User: The site on this hemerythrin-like domain-containing protein mixes exposed hydrophobic side chains with acidic ones, mostly on helices. How can a minibinder cover the greasy parts while accommodating the charges?

Target sequence: MSTDAIVLLREDHKQIRKLFREFDKAGPGAHTTKSRIVDRIIEALTVHTYIENEVVYPEVRRLVPDLEDDILESYEEHHVADVLVMELSTMKPEDERFTAKVTVLIENVDHHIDEEENEWFPEVRKHVGRKELQDIGARMLESREKAPTSPAAPAALKKALDALTA

Starting binder: SDEETRRKFREYLREAREYAKEEPEFAKMLFVLDARKIFAHLSRTVSPELLRELMREYLATYRLLEAMAAAERARRARRR

Predicted complex (target, then binder):
């Protein structure tokens, strides 16, 4: 409850990067393992980007106007990640392009995380007090309860598609 | 049969609308990605008349999904 917004974001980033390393360690033919790891990456990214889009980015835009352009770029980086995630959710792990697409996703997300942690987290800490970061953190935790866990098709939707196209 | 295809198609549309209640932007994106698969299949399996009927229903549903996405964006803007 006393954890501030930046600490919560760094914890999410650690989880995400741990999943990236697990994917990189999986052997080239380990399709079931890769698919399982990618499902967890999708879940972690979906929750994280929802919280950023709904809570963190609006507050940072308001509180630190100098970061406006960085935040607008971050929204677009989330959009790119969302597209890659949606495409991955419709692919079989045996697809020849599956690993390549995950690699591109990882590279884009790693770059995004680096920019947040190295560039604008320090700027946010300079301009936003600890108590306000804790208030934002509390709202992040509330938003996490409502966050979608996957942009991948819900099971019912996938089943309906499969029945229609059988 | 055409009735079975209509039923399956409408079930898919219903599930897409349900997903859009939670995630309108993702549902809209997925709806577009699925269209290629759906209409490639239908063009091989149903009459041109049924294909046109289902295409109209698809487009109406797409417009609904876009309206839902726009409403969610407006709600996000007001929460600031």
């Amino acid at each position: 409850m006393s954890t501030d917004a930046i600490v919560l974001l760094r914890e999410d980033h650690k989880q995400i990067r741990k999943l990236f390393r697990e994917f990189d360690k999986a052997g080239p033919g380990a399709h079931t393992t890769k698919s399982r790891i990618v499902d967890r990456i999708i879940e972690a990214l979906t929750v994280h980007t929802y919280i950023e889009n709904e809570v963190v980015y609006p507050e940072v835009r308001r509180l630190v106007p100098d970061l406006e352009d960085d935040i607008l770029e971050s929204y677009e980086e989330h959009h790119v990640a969302d597209v890659l995630v949606m495409e991955l959710s419709t692919m079989k792990p045996e697809d020849e392009r599956f690993t390549a697409k995950v690699t591109v996703l990882i590279e884009n997300v790693d770059h995004h995380i680096d920019e947040e942690e190295n560039e604008w987290f320090p700027e946010v800490r300079k301009h936003v007090g600890r108590k306000e970061l804790q208030d934002i953190g509390a709202r992040m935790l509330e938003s996490r309860e409502k966050a979608p866990t996957s942009p991948a098709a819900p099971a019912a939707l996938k089943k309906a598609l499969d029945a229609l196209t059988a | 049969s055409d009735e079975e295809t209509r039923r399956k198609f409408r079930e898919y549309l219903r599930e897409a609308r349900e997903y859009a209640k939670e995630e309108p932007e993702f549902a809209k994106m997925l709806f577009v990605l699925d269209a290629r698969k759906i209409f490639a299949h239908l063009s091989r399996t149903v009459s041109p008349e049924l294909l046109r009927e289902l295409m109209r229903e698809y487009l109406a549903t797409y417009r609904l999904l876009e309206a839902m996405a726009a409403a969610e964006r407006a709600r996000r803007a007001r929460r600031r």

Reply: The three-helix binder starts with helices 1 and 2 against target L157, L161 and L164. Helix 2 also covers target M86, and helix 3 pairs arginines with target E54. All structures and binding outcomes here are computed, not measured, and may be mistaken.

User: The first round swaps binder K to L at position 8, A to V at 16 and M to A at 29. What happens?

Reply: Predicted binding is improved, making this the current lead. On helix 1, L8 adds target A163 to its L164 contact, and V16 meets target L157 more fully. On helix 2, A29 trades target H79 for M86. Better hydrophobic coverage may explain the gain, though no swap is isolated.

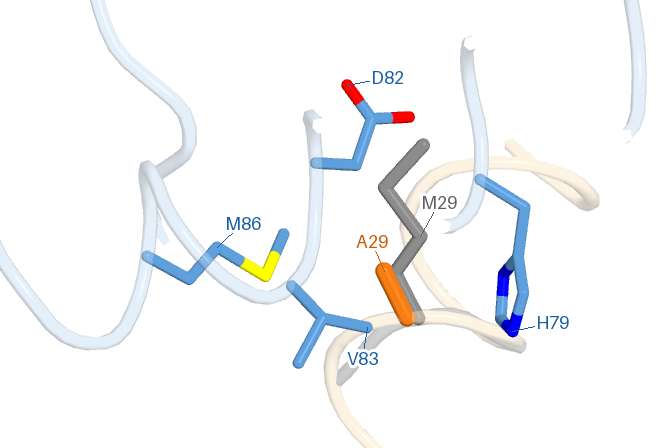
M to A at 29 near target H79, D82, V83 and M86, with the old side chain gray, the new orange and the target blue. The close-ups each come from a single predicted structure, whose polar contacts are dashed; the description keeps to bonds found in a majority of the models.

User: What about Y to W at 19, A to Q at 29, L to Y at 33 and R to Q at 80?

Reply: That ranks lower. W19 spreads along target P151 to P154, but the binder shifts, Q29 retains only target M86, and Y33 lets go of target M86 and E87. Q80 removes a like charge near target R62, apparently without compensating.

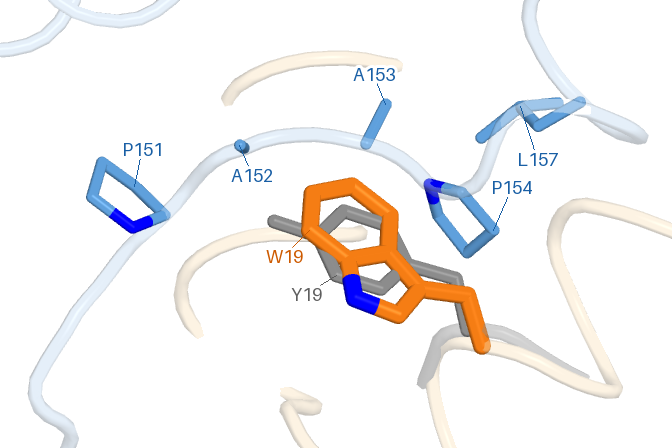
Y to W at 19 beside target P151, A153, P154 and L157.

User: Y to F at 12 and R to E at 73?

Reply: Predicted binding is sharply reduced, and no reliable placement emerges. Binder Y12 lies among target L157, A160, L161 and L164, while R73 pairs with target E76. Reversing that charge could cause repulsion, but the lost hydroxyl may matter too.

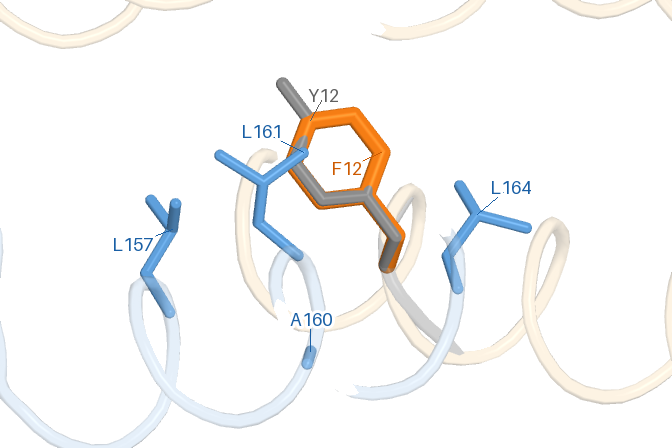
Y to F at 12, overlaid on the earlier pose near target L157, A160, L161 and L164.

User: Y to F at 58 and E to K at 66?

Reply: This ranks far higher and becomes the current lead. Both helix 3 positions previously lack steady contacts. Now F58 touches target M86, while K66 forms a salt bridge with target E76 and a hydrogen bond with H79. The binder also repositions, bringing its E25 to target Y50 and N53, so the benefit may extend beyond the swaps.

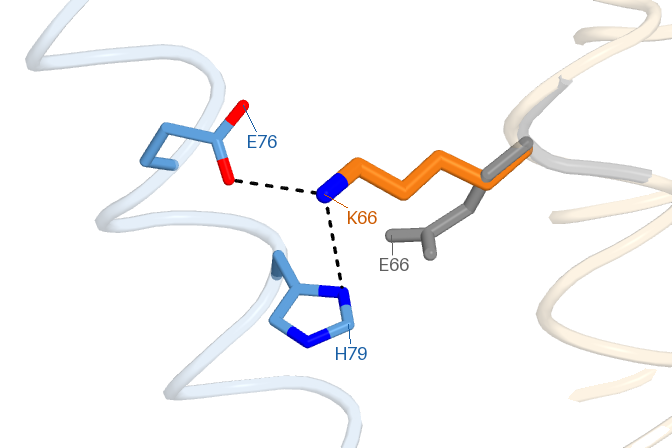
E to K at 66 beside target E76 and H79.

User: L to V at 30, I to V at 38, K to Q at 66 and R to M at 76?

Reply: Together they are expected to hurt. V30 still touches target P148, but the shorter V38 loses target L161. The uncharged Q66 and M76 give up salt bridges to target E76 and E54, plausibly adding to the cost.

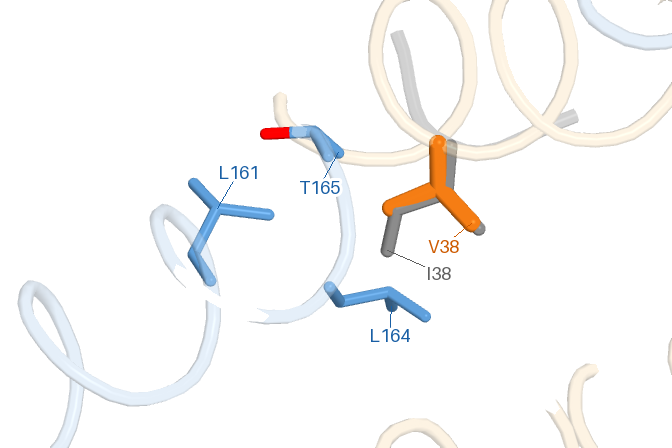
I to V at 38 near target L161, L164 and T165.

User: Y to W at 19, E to Q at 25 and R to Q at 76?

Reply: Predicted binding is reduced. W19 gains target A153 and L157, but Q25 loses the hydrogen bond to target N53, and Q76 the bridge to target E54. Those polar losses may outweigh the larger ring's coverage.

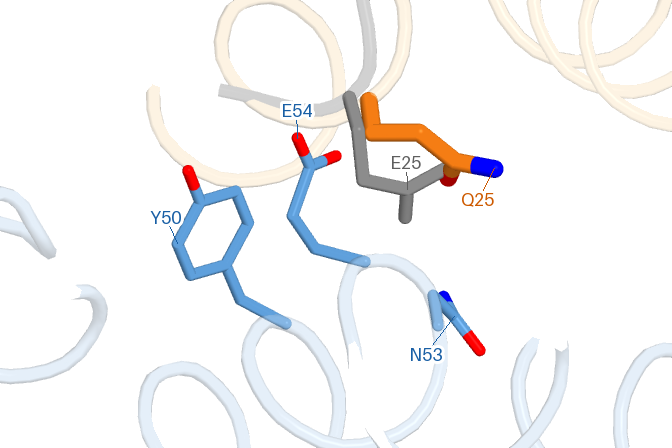
E to Q at 25 near target Y50, N53 and E54.

User: L to Y at 33 and D to H at 34?

Reply: The pair ranks far lower, without a dependable pose. In the current lead, L33 nestles against target I42, T46 and P148, and D34 against L161. Rings may crowd this stretch of helix 2.

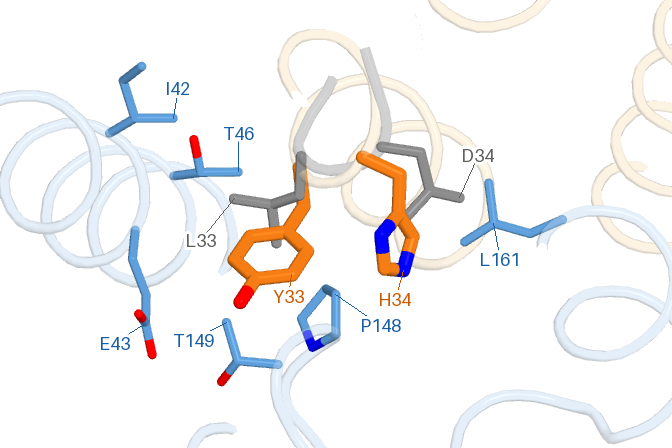
L to Y at 33 and D to H at 34, overlaid on the earlier pose near target I42, T46, P148 and L161.

User: F to L at 9, R to W at 36, H to W at 41 and M to F at 55?

Reply: Predicted binding is greatly reduced. L9 keeps target L164, and F55 drops only glancing contacts. W36 forfeits a salt bridge to target D39 and hydrogen bonds to S35 and S89, while W41 loses one to target L164's backbone. Added bulk seems a poor substitute for these bonds.

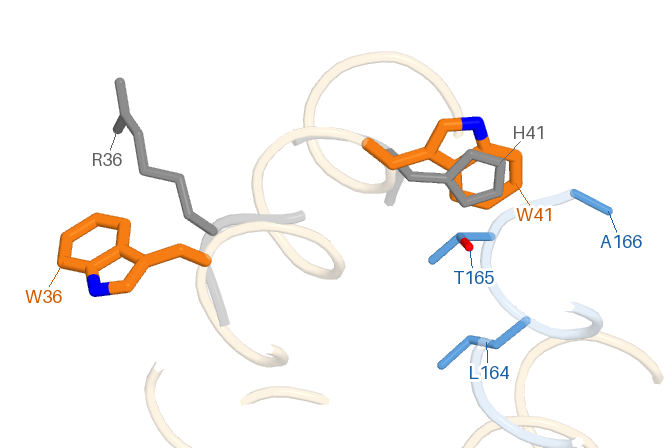
R to W at 36 and H to W at 41, with target L164, T165 and A166.

User: L to F at 33, D to E at 34 and K to Y at 37?

Reply: These are expected to hurt badly, and the model finds no convincing arrangement. Positions 33 and 34 again grow larger, and tyrosine cannot reproduce K37's salt bridge with target D162. The cause remains unresolved.

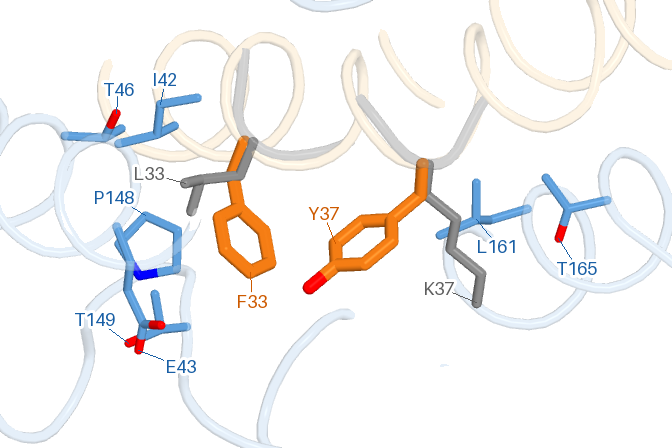
L to F at 33 and K to Y at 37, overlaid on the earlier pose near target I42, T46, P148 and T165.

User: E to V at 25, L to Q at 33 and K to Q at 66?

Reply: The variant ranks much lower. V25 loses target N53, and Q66 keeps target H79 but not E76. Polar Q33 leaves target I42 and T46, suggesting that hydrophobic character matters there alongside shape.

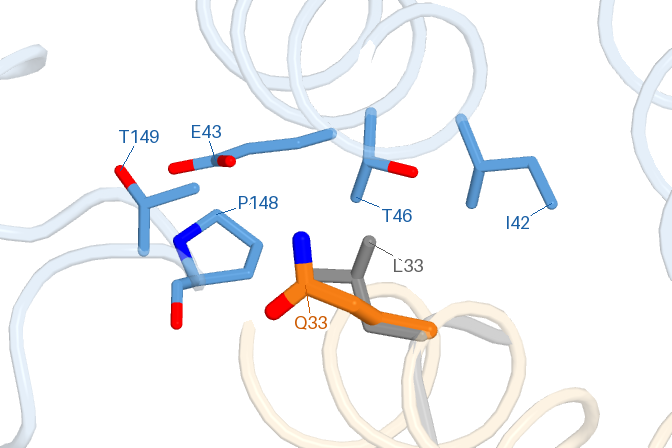
L to Q at 33 near target I42, T46 and P148.

User: L to A at 30, M to I at 55, L to F at 59 and R to Q at 80?

Reply: Predicted binding is improved, and all these swaps enter the current lead. A30 retains target P148, I55 settles against target T90, and F59 covers target E87 as well as M86. Q80, at the binder's tail, sacrifices a bridge to target E59 but removes positive charge near target R62 and R139. Closer packing and less repulsion could both contribute.

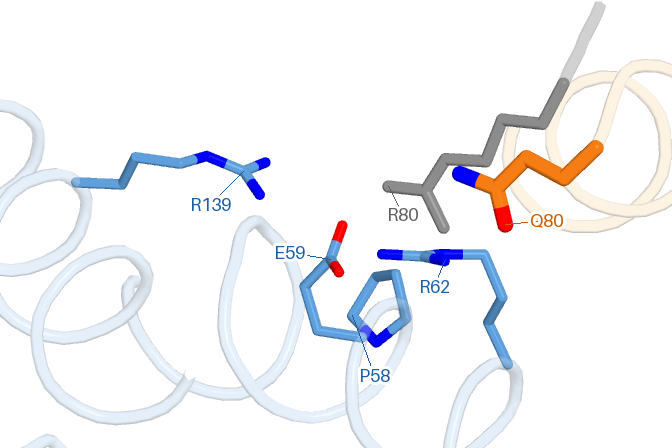
R to Q at 80 near target P58, E59, R62 and R139.

User: T to L at 5 and H to V at 41?

Reply: Predicted binding is essentially unchanged, so the current lead stays. Position 5 only grazes target L164 either way. V41 keeps target T165 without the backbone hydrogen bond to L164, so that bond appears dispensable.

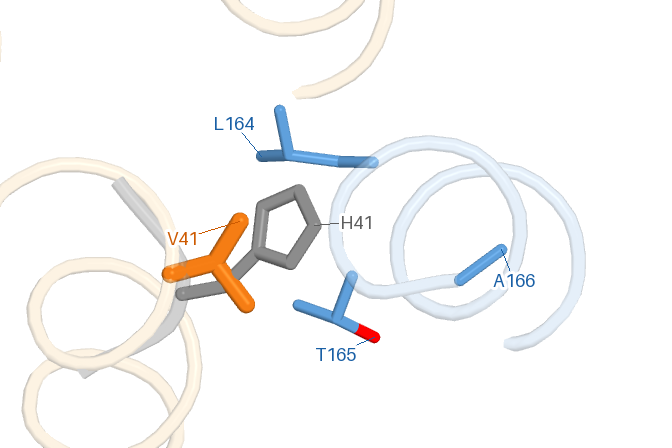
H to V at 41 beside target L164, T165 and A166.

User: A to H at 30 and K to F at 66?

Reply: It ranks about level and is not adopted. H30 adds target A153 and L157, while F66 rests against target E76 and H79 without a salt bridge. Either both swaps are tolerated or their effects cancel.

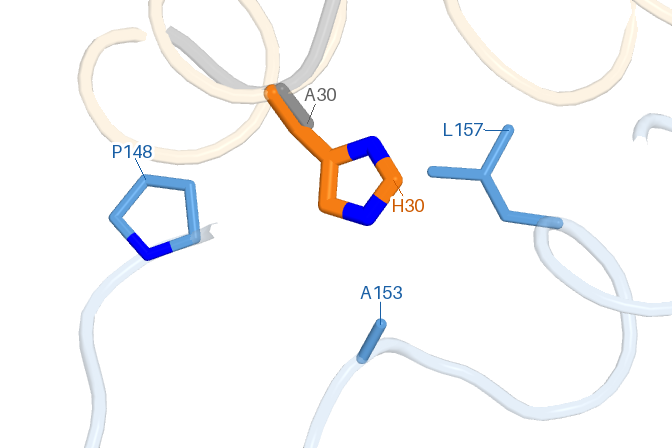
A to H at 30 beside target P148, A153 and L157.

User: F to Q at 26, A to F at 29 and D to N at 34?

Reply: Predicted binding is reduced. Q26 hydrogen-bonds to target Y50 but abandons the target loop residues A147, P148, A153 and P154. F29 gains target T46 and V47, and N34 keeps L161. Uncovering the loop is one plausible cost.

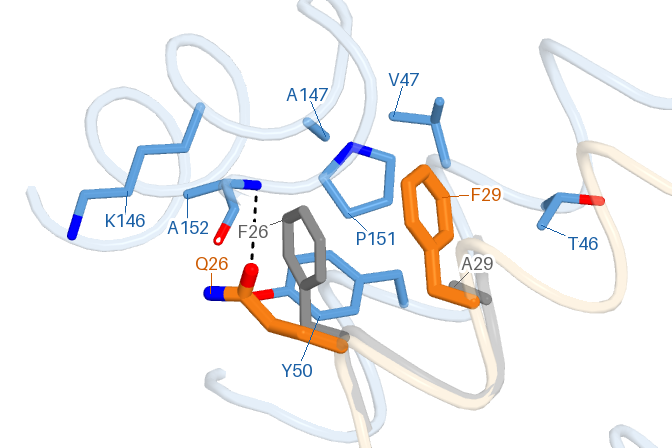
F to Q at 26 and A to F at 29 near target T46, V47, Y50 and A147.

User: Y to H at 19 and D to I at 34?

Reply: This ranks far lower. H19 no longer reaches target P154 and L157, and I34 moves from target L161 to L157. Binder V16 and F26 also lose contacts, suggesting that the whole patch loosens.

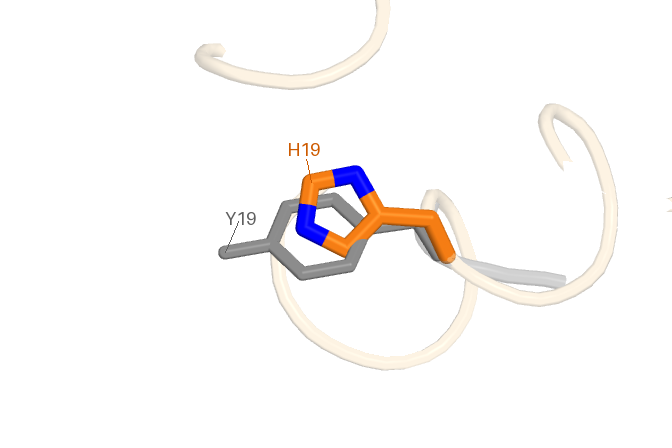
Y to H at 19, with no target residue near enough to draw.

User: E to Y at 25, F to Y at 39, F to V at 59 and Y to F at 62?

Reply: They are expected to hurt considerably. The binder shifts, and Y25 loses the bond to target N53. Y39 leaves target T90, V59 leaves M86 and E87, and F62 lacks the hydroxyl for bonding to target H79 and D82. These losses cannot be weighed separately.

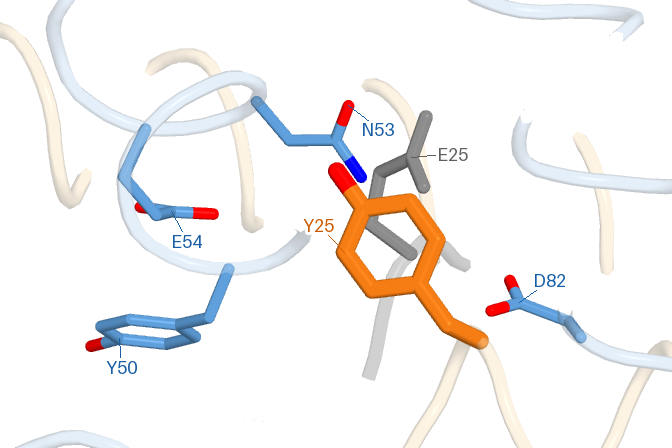
E to Y at 25 near target Y50, N53, E54 and D82.

User: F to L at 26 and K to E at 66?

Reply: Predicted binding is strongly reduced. L26 keeps only target Y50, while E66 loses the bridge to target E76 and brings negative charge near D82. Lost loop coverage and repulsion are both plausible causes.

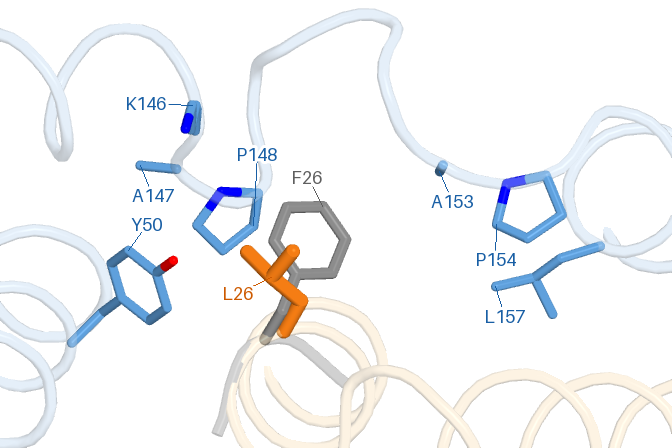
F to L at 26 near target Y50, A147, P148, A153 and P154.

User: Which design comes out best, and what does this target want?

Reply: The round eleven design, which also carries the swaps from rounds one and four, ranks far above the start, with a confidently modelled interface.

Final binder: SDEETRRLFREYLREVREYAKEEPEFAKAAFVLDARKIFAHLSRTVSPELLRELIREFFATYRLLKAMAAAERARRARRQ

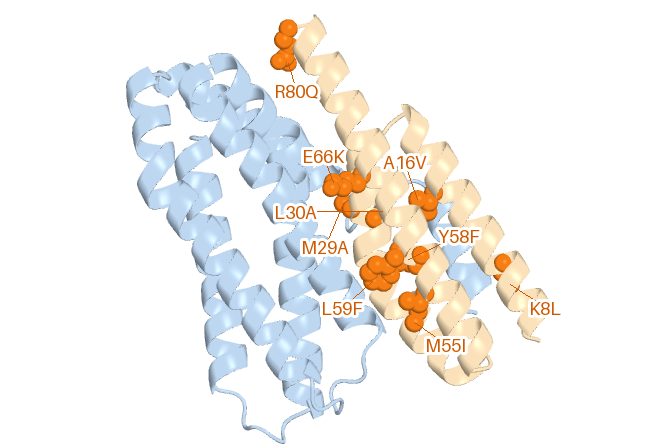
The final complex, with the target pale blue, the binder pale orange and side chains changed from the start as orange spheres.

Every round combines swaps, so individual preferences remain inferences. The predictions favor hydrophobic coverage of target L157, L161 and L164 by binder L8, Y12, V16 and I38. They favor Y19 and F26 against the target's proline-rich loop, L33 against target I42 and T46, and aromatic F58, F59 and Y62 around target M86.

Around those patches, they favor positive binder residues at 36, 37 and 76, facing target D39, D162 and E54, and hydrogen bonds from binder E25 and Y62. Lysine suits binder position 66, though phenylalanine may serve, and positions 30 and 41 show some latitude. The predictions argue against rings or glutamine at binder 33, replacing Y19, F26 or D34, and acidic residues facing target E76 and D82.